Target, a bacterial MBL fold metallo-hydrolase: MDEIWKVTVWGVRGSLPRPSPACMEYGGNTACIALEQKGHILVLDAGTGLLSLGQALASQKNIKRLDILLSHFHIDHVMGLYAFPPFFDPDREIHLYGGTGLARYLETLVGPPFWPLGIHGSPAKVSFHEIQPKDSFCLDGLTVCTMAGNHPGGSLLYRIDGSGKRLTYALDCEAGGPVFSSLAEFARKSDLLVWDASFTSLDLRPGWGHSTWEQGLELGCAAQARQVLMTHYSWDYLDELIRCQEMQAGQEGICRFAKEGMVITL

Starting design, a 75-residue minibinder: MSKKTKKRLKEALQAALELFKASFKHFLRKAEAKNGGPPTPEEWERLEQHLETISKDSEARIARILADEARRRAQ

Modelled complex:
């Protein structure tokens, strides 16, 4: 009840990174958010933002264990794994969690011909934990629950409970249709709902597995979330457009728009 | 009406206007990149739907601002 949660945003882009001067206000790195509590770091997705987290961890040798929850295996959610510095530290223990095929996909993707070094060549101890929708498990005093996301090829949504706090991570998820009620129940009374705001209604296409910030606001209200964090902006959305969306949402409401380096205390 | 409420209403109207402009600029940029020319009729229809969404969201925000003012006056 009295534990502080620090949530740090390391990457905010969807589908591809965007290293452009026009994208440096919100950031060009892909999906990666880290939850820190009681000296434990739980990572949500491993996009290019994971590399920035790895740099921040370089001087923190006392943190031996890292837990990384993957929503799915699209490149923008796993690309940081290629050069994540903790993999090269034999004193680190890295636990990777994900859906069906986790070990097979990551062993293939992180290795030749796609990358010169295989994941099994890591000096760090690497463990794979395959999980399913509707699973529930504990990590260092946190309870992690999963739900299937409405996304091509499937995805996992994560709900993290501990110390009277709740964070729901719902990226790469289409909000429409029959899944809305299940999402609202899953995210009920979240202190923070992390939401896929990839597109505006201008660019949104049914079946692409992404959503708008407006849909996230609707869901956050239905779930009684305290805050909704918009993220996963399409790679081709320049900061000017995202800034105007944020201005439209207003600062007095429950919506926040993620920027690299943002810290949210729960 | 309070000075704070007048400022909030002005900011809400400005935000809607800026988002209209940014959306149109983005729309034209994407159409040129995709089509090598002007937007298609389908693309124009999507823009119209998007502008309607902005308008509805702005109306809702303005309504909330005015409701807050009314509650403050009623104490």

The site comprised a target loop from Thr200 to Arg205, the region around Glu214, and a largely helical stretch from Asp236 to Glu252. Two binder helices lay against it, and all residues numbered 200 or above belong to the target. The structures were computed, and each effect on binding came from a calculated assessment of the interface rather than from an experiment. Each candidate was compared with the baseline, the best design up to that point.

The first candidate combined Leu17Ala and Thr53Leu. Leu17 in helix 1 had no stable target contact, while Thr53 in helix 2 rested against target Glu214. The pair was expected to enhance affinity and became the baseline. Ala17 made no stable contact, and Leu53 only grazed Ser201. Binder Asp57, however, lost its like-charge approach to Glu214 and gained a hydrogen bond to Gln248. This may explain the gain, although neither mutation was tested alone.

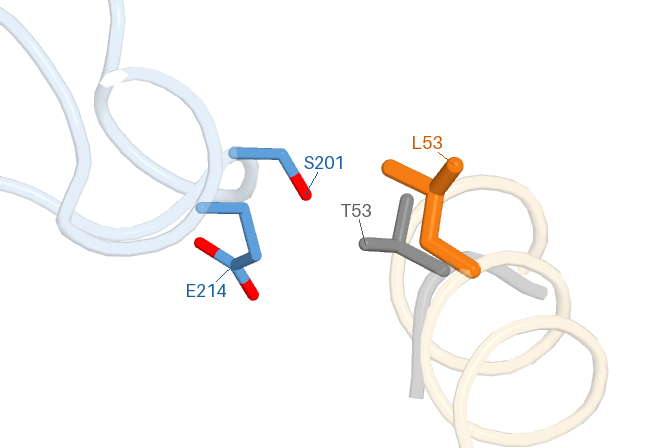
Thr53Leu beside target Ser201 and Glu214, with the old side chain in gray, the new one in orange and target residues in blue. In every panel, a dashed line is a polar contact in that particular model; the discussion ignores those that don't recur across predictions.

Leu19Phe and Lys30Thr were made together in helix 1. Leu19 lay against target Cys244, Gln245 and Gln248, and Lys30 formed salt bridges with Asp203 and Asp236. Predicted affinity was essentially unchanged, and the baseline was kept. Phe19 additionally reached Thr200 and Leu241, while Thr30 only brushed Asp236, which now paired with binder Arg29. The new contacts may have offset the loss of the lysine's salt bridges.

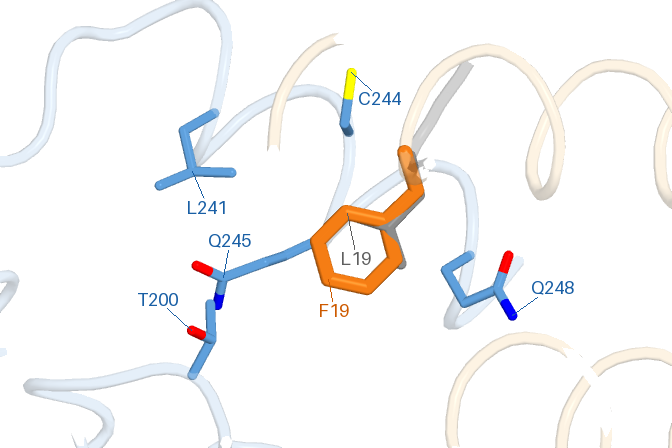
Leu19Phe among target Thr200, Leu241, Cys244, Gln245 and Gln248.

In helix 2, Leu47Asn replaced a leucine that contacted target Leu202, and Leu53Met replaced one that grazed Ser201. The calculation strongly disfavored this candidate. No reliable binding pose emerged, so new contacts could not be assigned. A polar amide may be a poor partner for Leu202, but a contribution from Met53 could not be excluded.

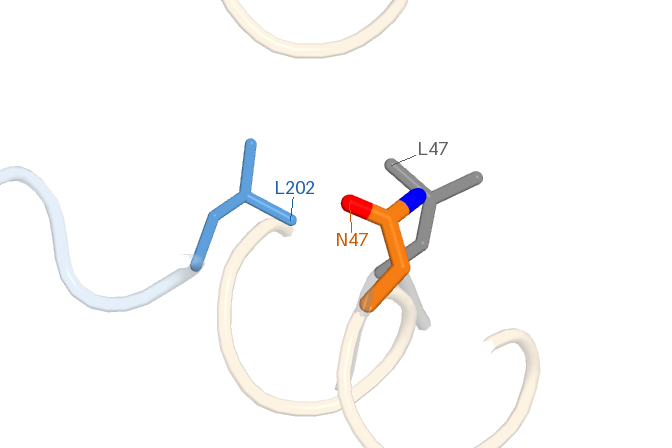
Leu47Asn near target Leu202, with the variant superimposed on the baseline pose.

Another candidate paired His26Leu with Lys30Arg. His26 hydrogen-bonded to target Asp203 and sat against Tyr237 and Leu241, while Lys30 bridged Asp203 and Asp236. These mutations were expected to reduce affinity greatly. Arg30 preserved both salt bridges, but Leu26 kept only the Tyr237 contact. Elsewhere, hydrogen bonds to Gln248 were lost, and binder Asp57 again approached Glu214. Removal of the histidine, which supplied both hydrogen bonding and packing, was the likelier cause, though it was not isolated.

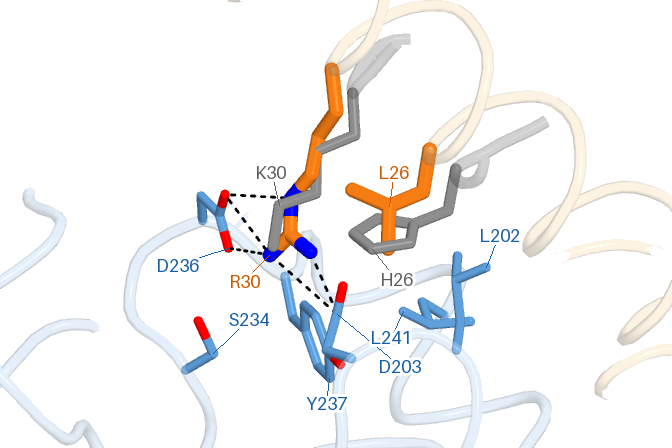
His26Leu and Lys30Arg with target Leu202, Asp203, Ser234, Asp236, Tyr237 and Leu241.

Lys30Gln, made alone, removed the positive charge that paired with target Asp203 and Asp236. The calculation showed no clear preference, and the baseline stood. Gln30 hydrogen-bonded to Asp236, binder Arg29 formed a salt bridge with the same aspartate, and Arg46 gained a hydrogen bond to the Leu202 backbone. The charge at position 30 thus appeared dispensable, perhaps because its neighbor could compensate.

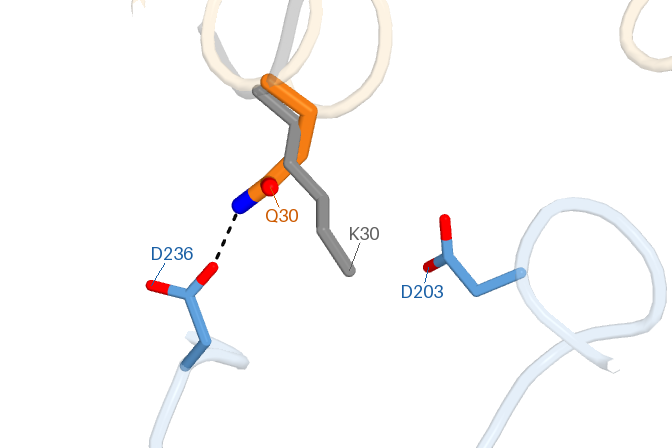
Lys30Gln beside target Asp203 and Asp236.

Leu47Tyr placed a phenolic ring where leucine had contacted target Leu202. A large loss of affinity was predicted. The binder could not be positioned with confidence, leaving no contacts to explain the result. The greater bulk of tyrosine, its hydroxyl group or both may have been unsuitable at this nonpolar contact.

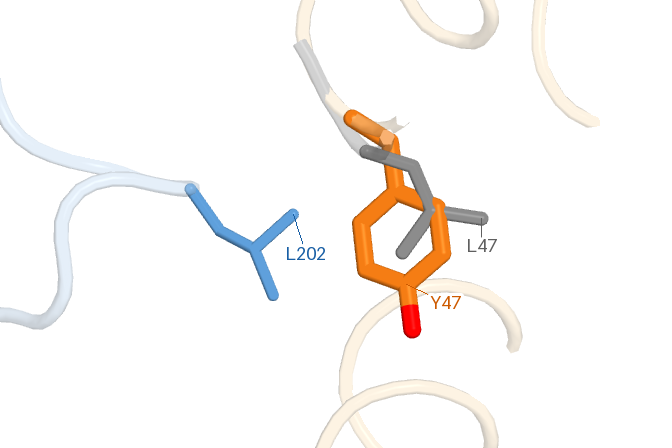
Leu47Tyr near target Leu202, overlaid on the baseline pose.

Ile54Met and Asp57Phe altered two residues facing target Gln248, which Ile54 touched lightly and Asp57 engaged through a hydrogen bond. The pair was computed to be about neutral and was not retained. Met54 remained a marginal contact, while Phe57 lay against Glu214. Binder His50 gained a hydrogen bond to the Leu202 backbone, and the Ala16 backbone lost one to Gln248, so gains and losses plausibly cancelled.

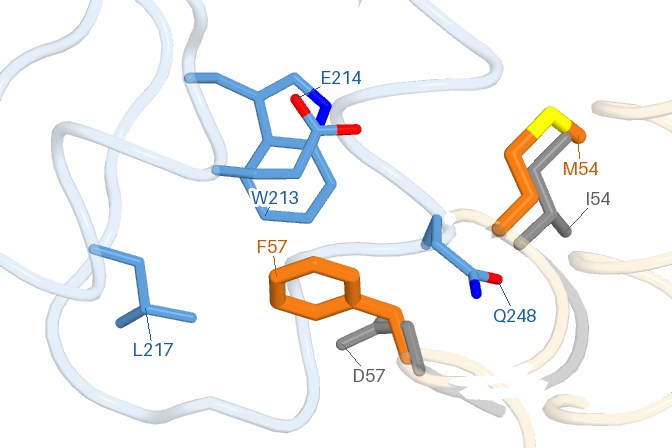
Asp57Phe and Ile54Met with target Trp213, Glu214, Leu217 and Gln248.

Phe27Glu exchanged a helix 1 aromatic ring, which rested on target Leu202, for a carboxylate. This mutation was heavily disfavored by the calculation, and no dependable pose was obtained. It probably removed important hydrophobic cover from Leu202, and it may also have brought negative charge too near Asp203.

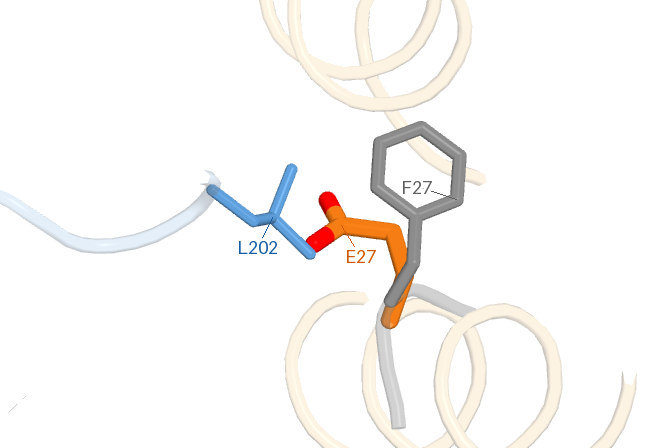
Phe27Glu beside target Leu202.

Asp57Thr replaced the aspartate that hydrogen-bonded to target Gln248 with a small, neutral side chain. The calculation favored it, and it was carried forward. Thr57 packed against both Trp213 and Gln248, although the hydrogen bonds from position 57 and the Ala16 backbone to Gln248 were lost. Threonine likely offered useful nonpolar surface without placing negative charge near Glu214. Size may also have mattered, since the candidate containing Phe57 had shown no gain.

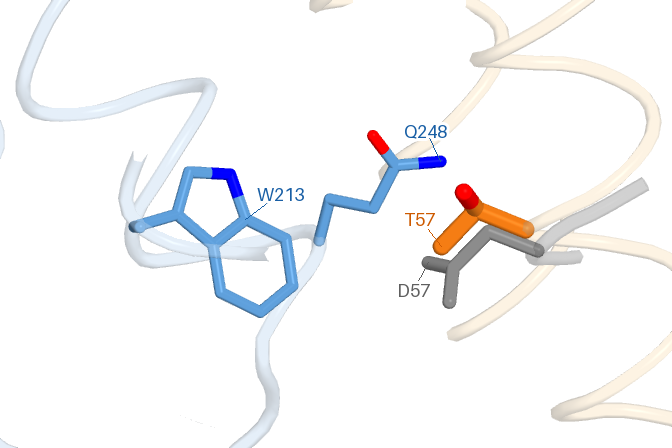
Asp57Thr with target Trp213 and Gln248.

Phe20Lys and Ala22Val were then introduced in helix 1. Phe20 made no persistent target contact, whereas Ala22 touched Leu241 and Cys244. Together they were expected to enhance affinity, and the baseline was updated. Lys20 also lacked a persistent contact, while Val22 kept the alanine's partners and added Glu240. Target Glu252 exchanged its salt bridge with binder Arg8 for one with Arg61 and gained a contact with Ile65, while Glu18 lost contact with Met247. Fuller packing by valine was a plausible reason, but the two mutations were not separated.

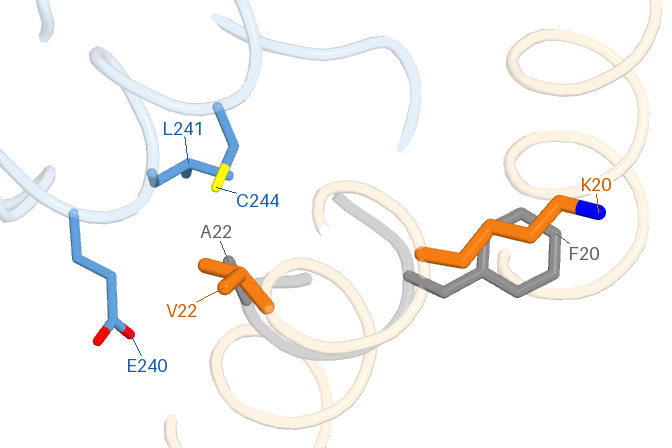
Ala22Val and Phe20Lys, shown with target Glu240, Leu241 and Cys244.

Val22Arg and Lys30Tyr changed the valine lying against target Glu240, Leu241 and Cys244 and the lysine that, in this baseline, paired with Asp236. Predicted affinity fell sharply. Arg22 retained the packing partners and added a salt bridge to Glu240, while Tyr30 gave up Asp236 for a hydrogen bond to Arg205. These contacts did not readily explain the loss, particularly as earlier candidates had tolerated an uncharged residue at position 30. Bulk at either position may have been responsible.

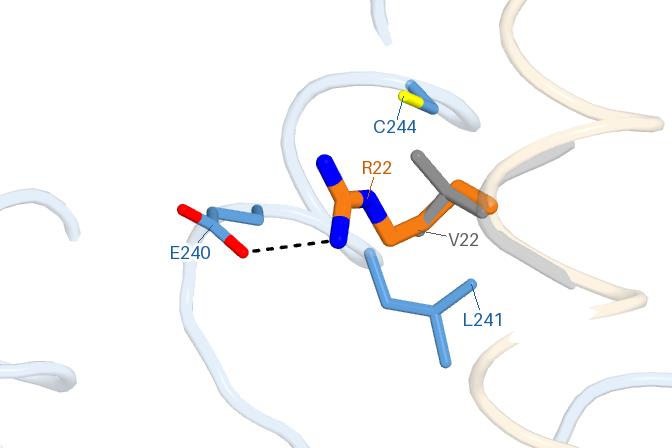
Val22Arg against target Glu240, Leu241 and Cys244.

Leu47Phe was combined with Thr57His. Leu47 by then made only slight contact with target Leu202, and Thr57 sat against Trp213 and Gln248. This candidate was expected to reduce affinity. Phe47 packed against Leu202 and His57 kept the threonine's partners, but binder Ile65 lost contact with Glu252. One or both rings may have fitted less well than the smaller residues, though the contacts did not show which.

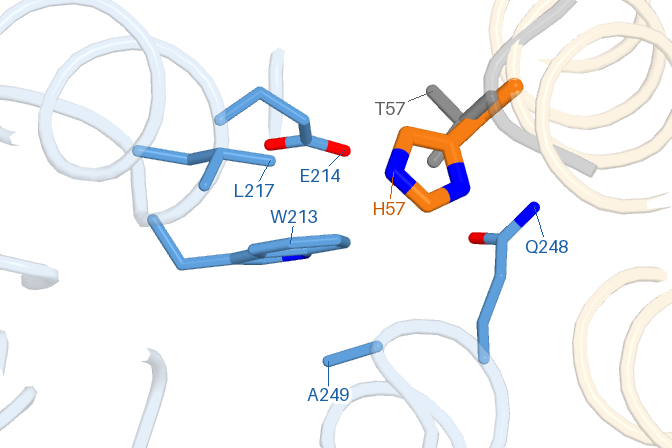
Thr57His among target Trp213, Glu214, Leu217, Gln248 and Ala249.

His26Leu was also tested with Arg61His. His26 still engaged target Asp203, Tyr237 and Leu241, while Arg61 hydrogen-bonded to the Met247 backbone and paired with Glu252. The pair was strongly disfavored by the calculation. Leu26 scarcely reached Leu241, and His61 only skimmed Gln248, Ala249 and Gly250. Glu252 regained its salt bridge with binder Arg8 but lost Ile65. Both mutations removed polar contacts, so either could have contributed, and the result agreed with that of the earlier Leu26 candidate.

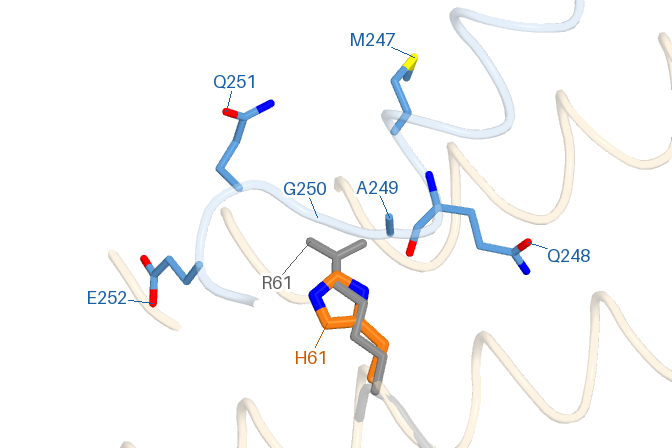
Arg61His beside the target segment from Met247 to Glu252.

Ala16Leu and Arg29Pro changed two helix 1 residues in light contact with target Gln248 and Asp236, respectively. A marked reduction in affinity was expected. Neither new residue held a stable target contact, binder Leu19 lost Gln245, and Ile65 lost Glu252. Proline lacks the amide hydrogen used in helical hydrogen bonding and may have distorted the helix, although the larger Leu16 could also have played a part.

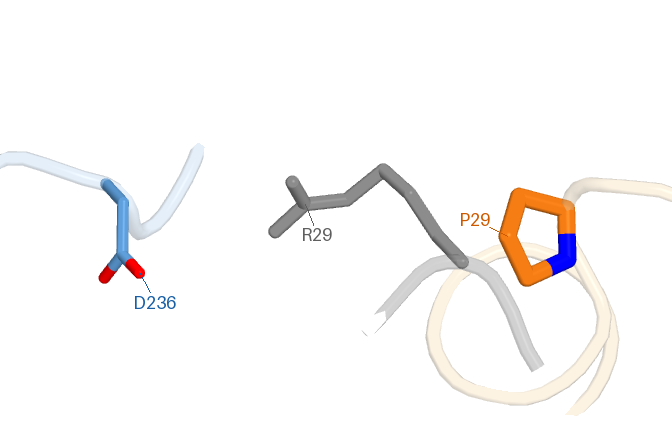
Arg29Pro near target Asp236.

Arg46Met and Ser58Asp were made in helix 2. Arg46 lay against target Arg205 despite their like charges, and Ser58 grazed Gln248. The calculation disfavored this candidate by a wide margin and yielded no trustworthy pose, so the cause remained uncertain. The arginine's packing may have outweighed its repulsion, or a carboxylate at position 58 may have been poorly accommodated.

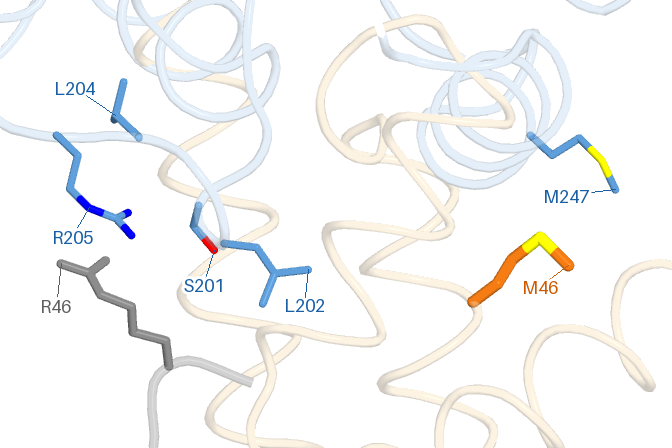
Arg46Met superimposed on the baseline pose, with target Ser201, Leu202, Leu204, Arg205 and Met247.

The best design carried Leu17Ala, Phe20Lys, Ala22Val, Thr53Leu and Asp57Thr. Its interface was modelled with confidence, and it was predicted to bind far better than the starting design.

Final sequence: MSKKTKKRLKEALQAAAELKKVSFKHFLRKAEAKNGGPPTPEEWERLEQHLELISKTSEARIARILADEARRRAQ

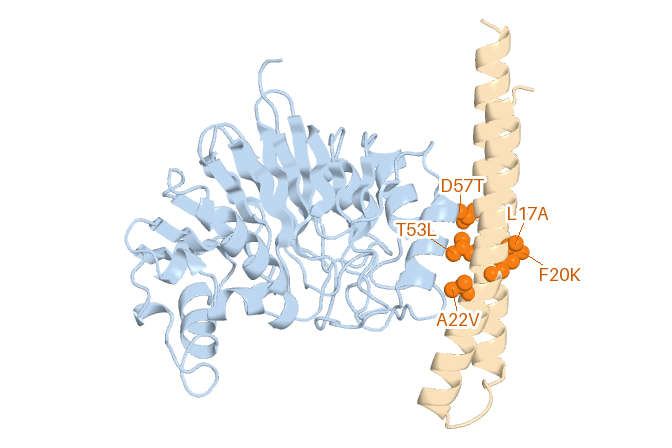
The final complex, with the target in pale blue, the binder in pale orange and side chains that differ from the start as orange spheres.

Overall, the predictions favored a binder that covered two nonpolar areas of the target and flanked them with polar contacts. On the target helix, binder Ala15, Leu19 and Val22 supplied the packing, with a compact hydrophobic residue apparently preferred at position 22 and phenylalanine tolerated at 19 in a paired change. Around target Leu202, the preferred arrangement had aromatic Phe27, aliphatic Leu47 and His50, which also hydrogen-bonded to Ser201. His26 combined packing with a hydrogen bond to Asp203, small neutral Thr57 suited Trp213 and Gln248, and long cationic Arg61 reached Met247 and Glu252. Position 30 accepted either lysine or glutamine opposite Asp236.

The clearest changes to avoid were glutamate at position 27 and tyrosine at 47, each strongly disfavored alone. With less certainty, because they came in pairs, the predictions also argued against leucine at 26, arginine at 22, histidine at 57 or 61, other replacements of Leu47, proline within helix 1, and Arg46Met combined with Ser58Asp.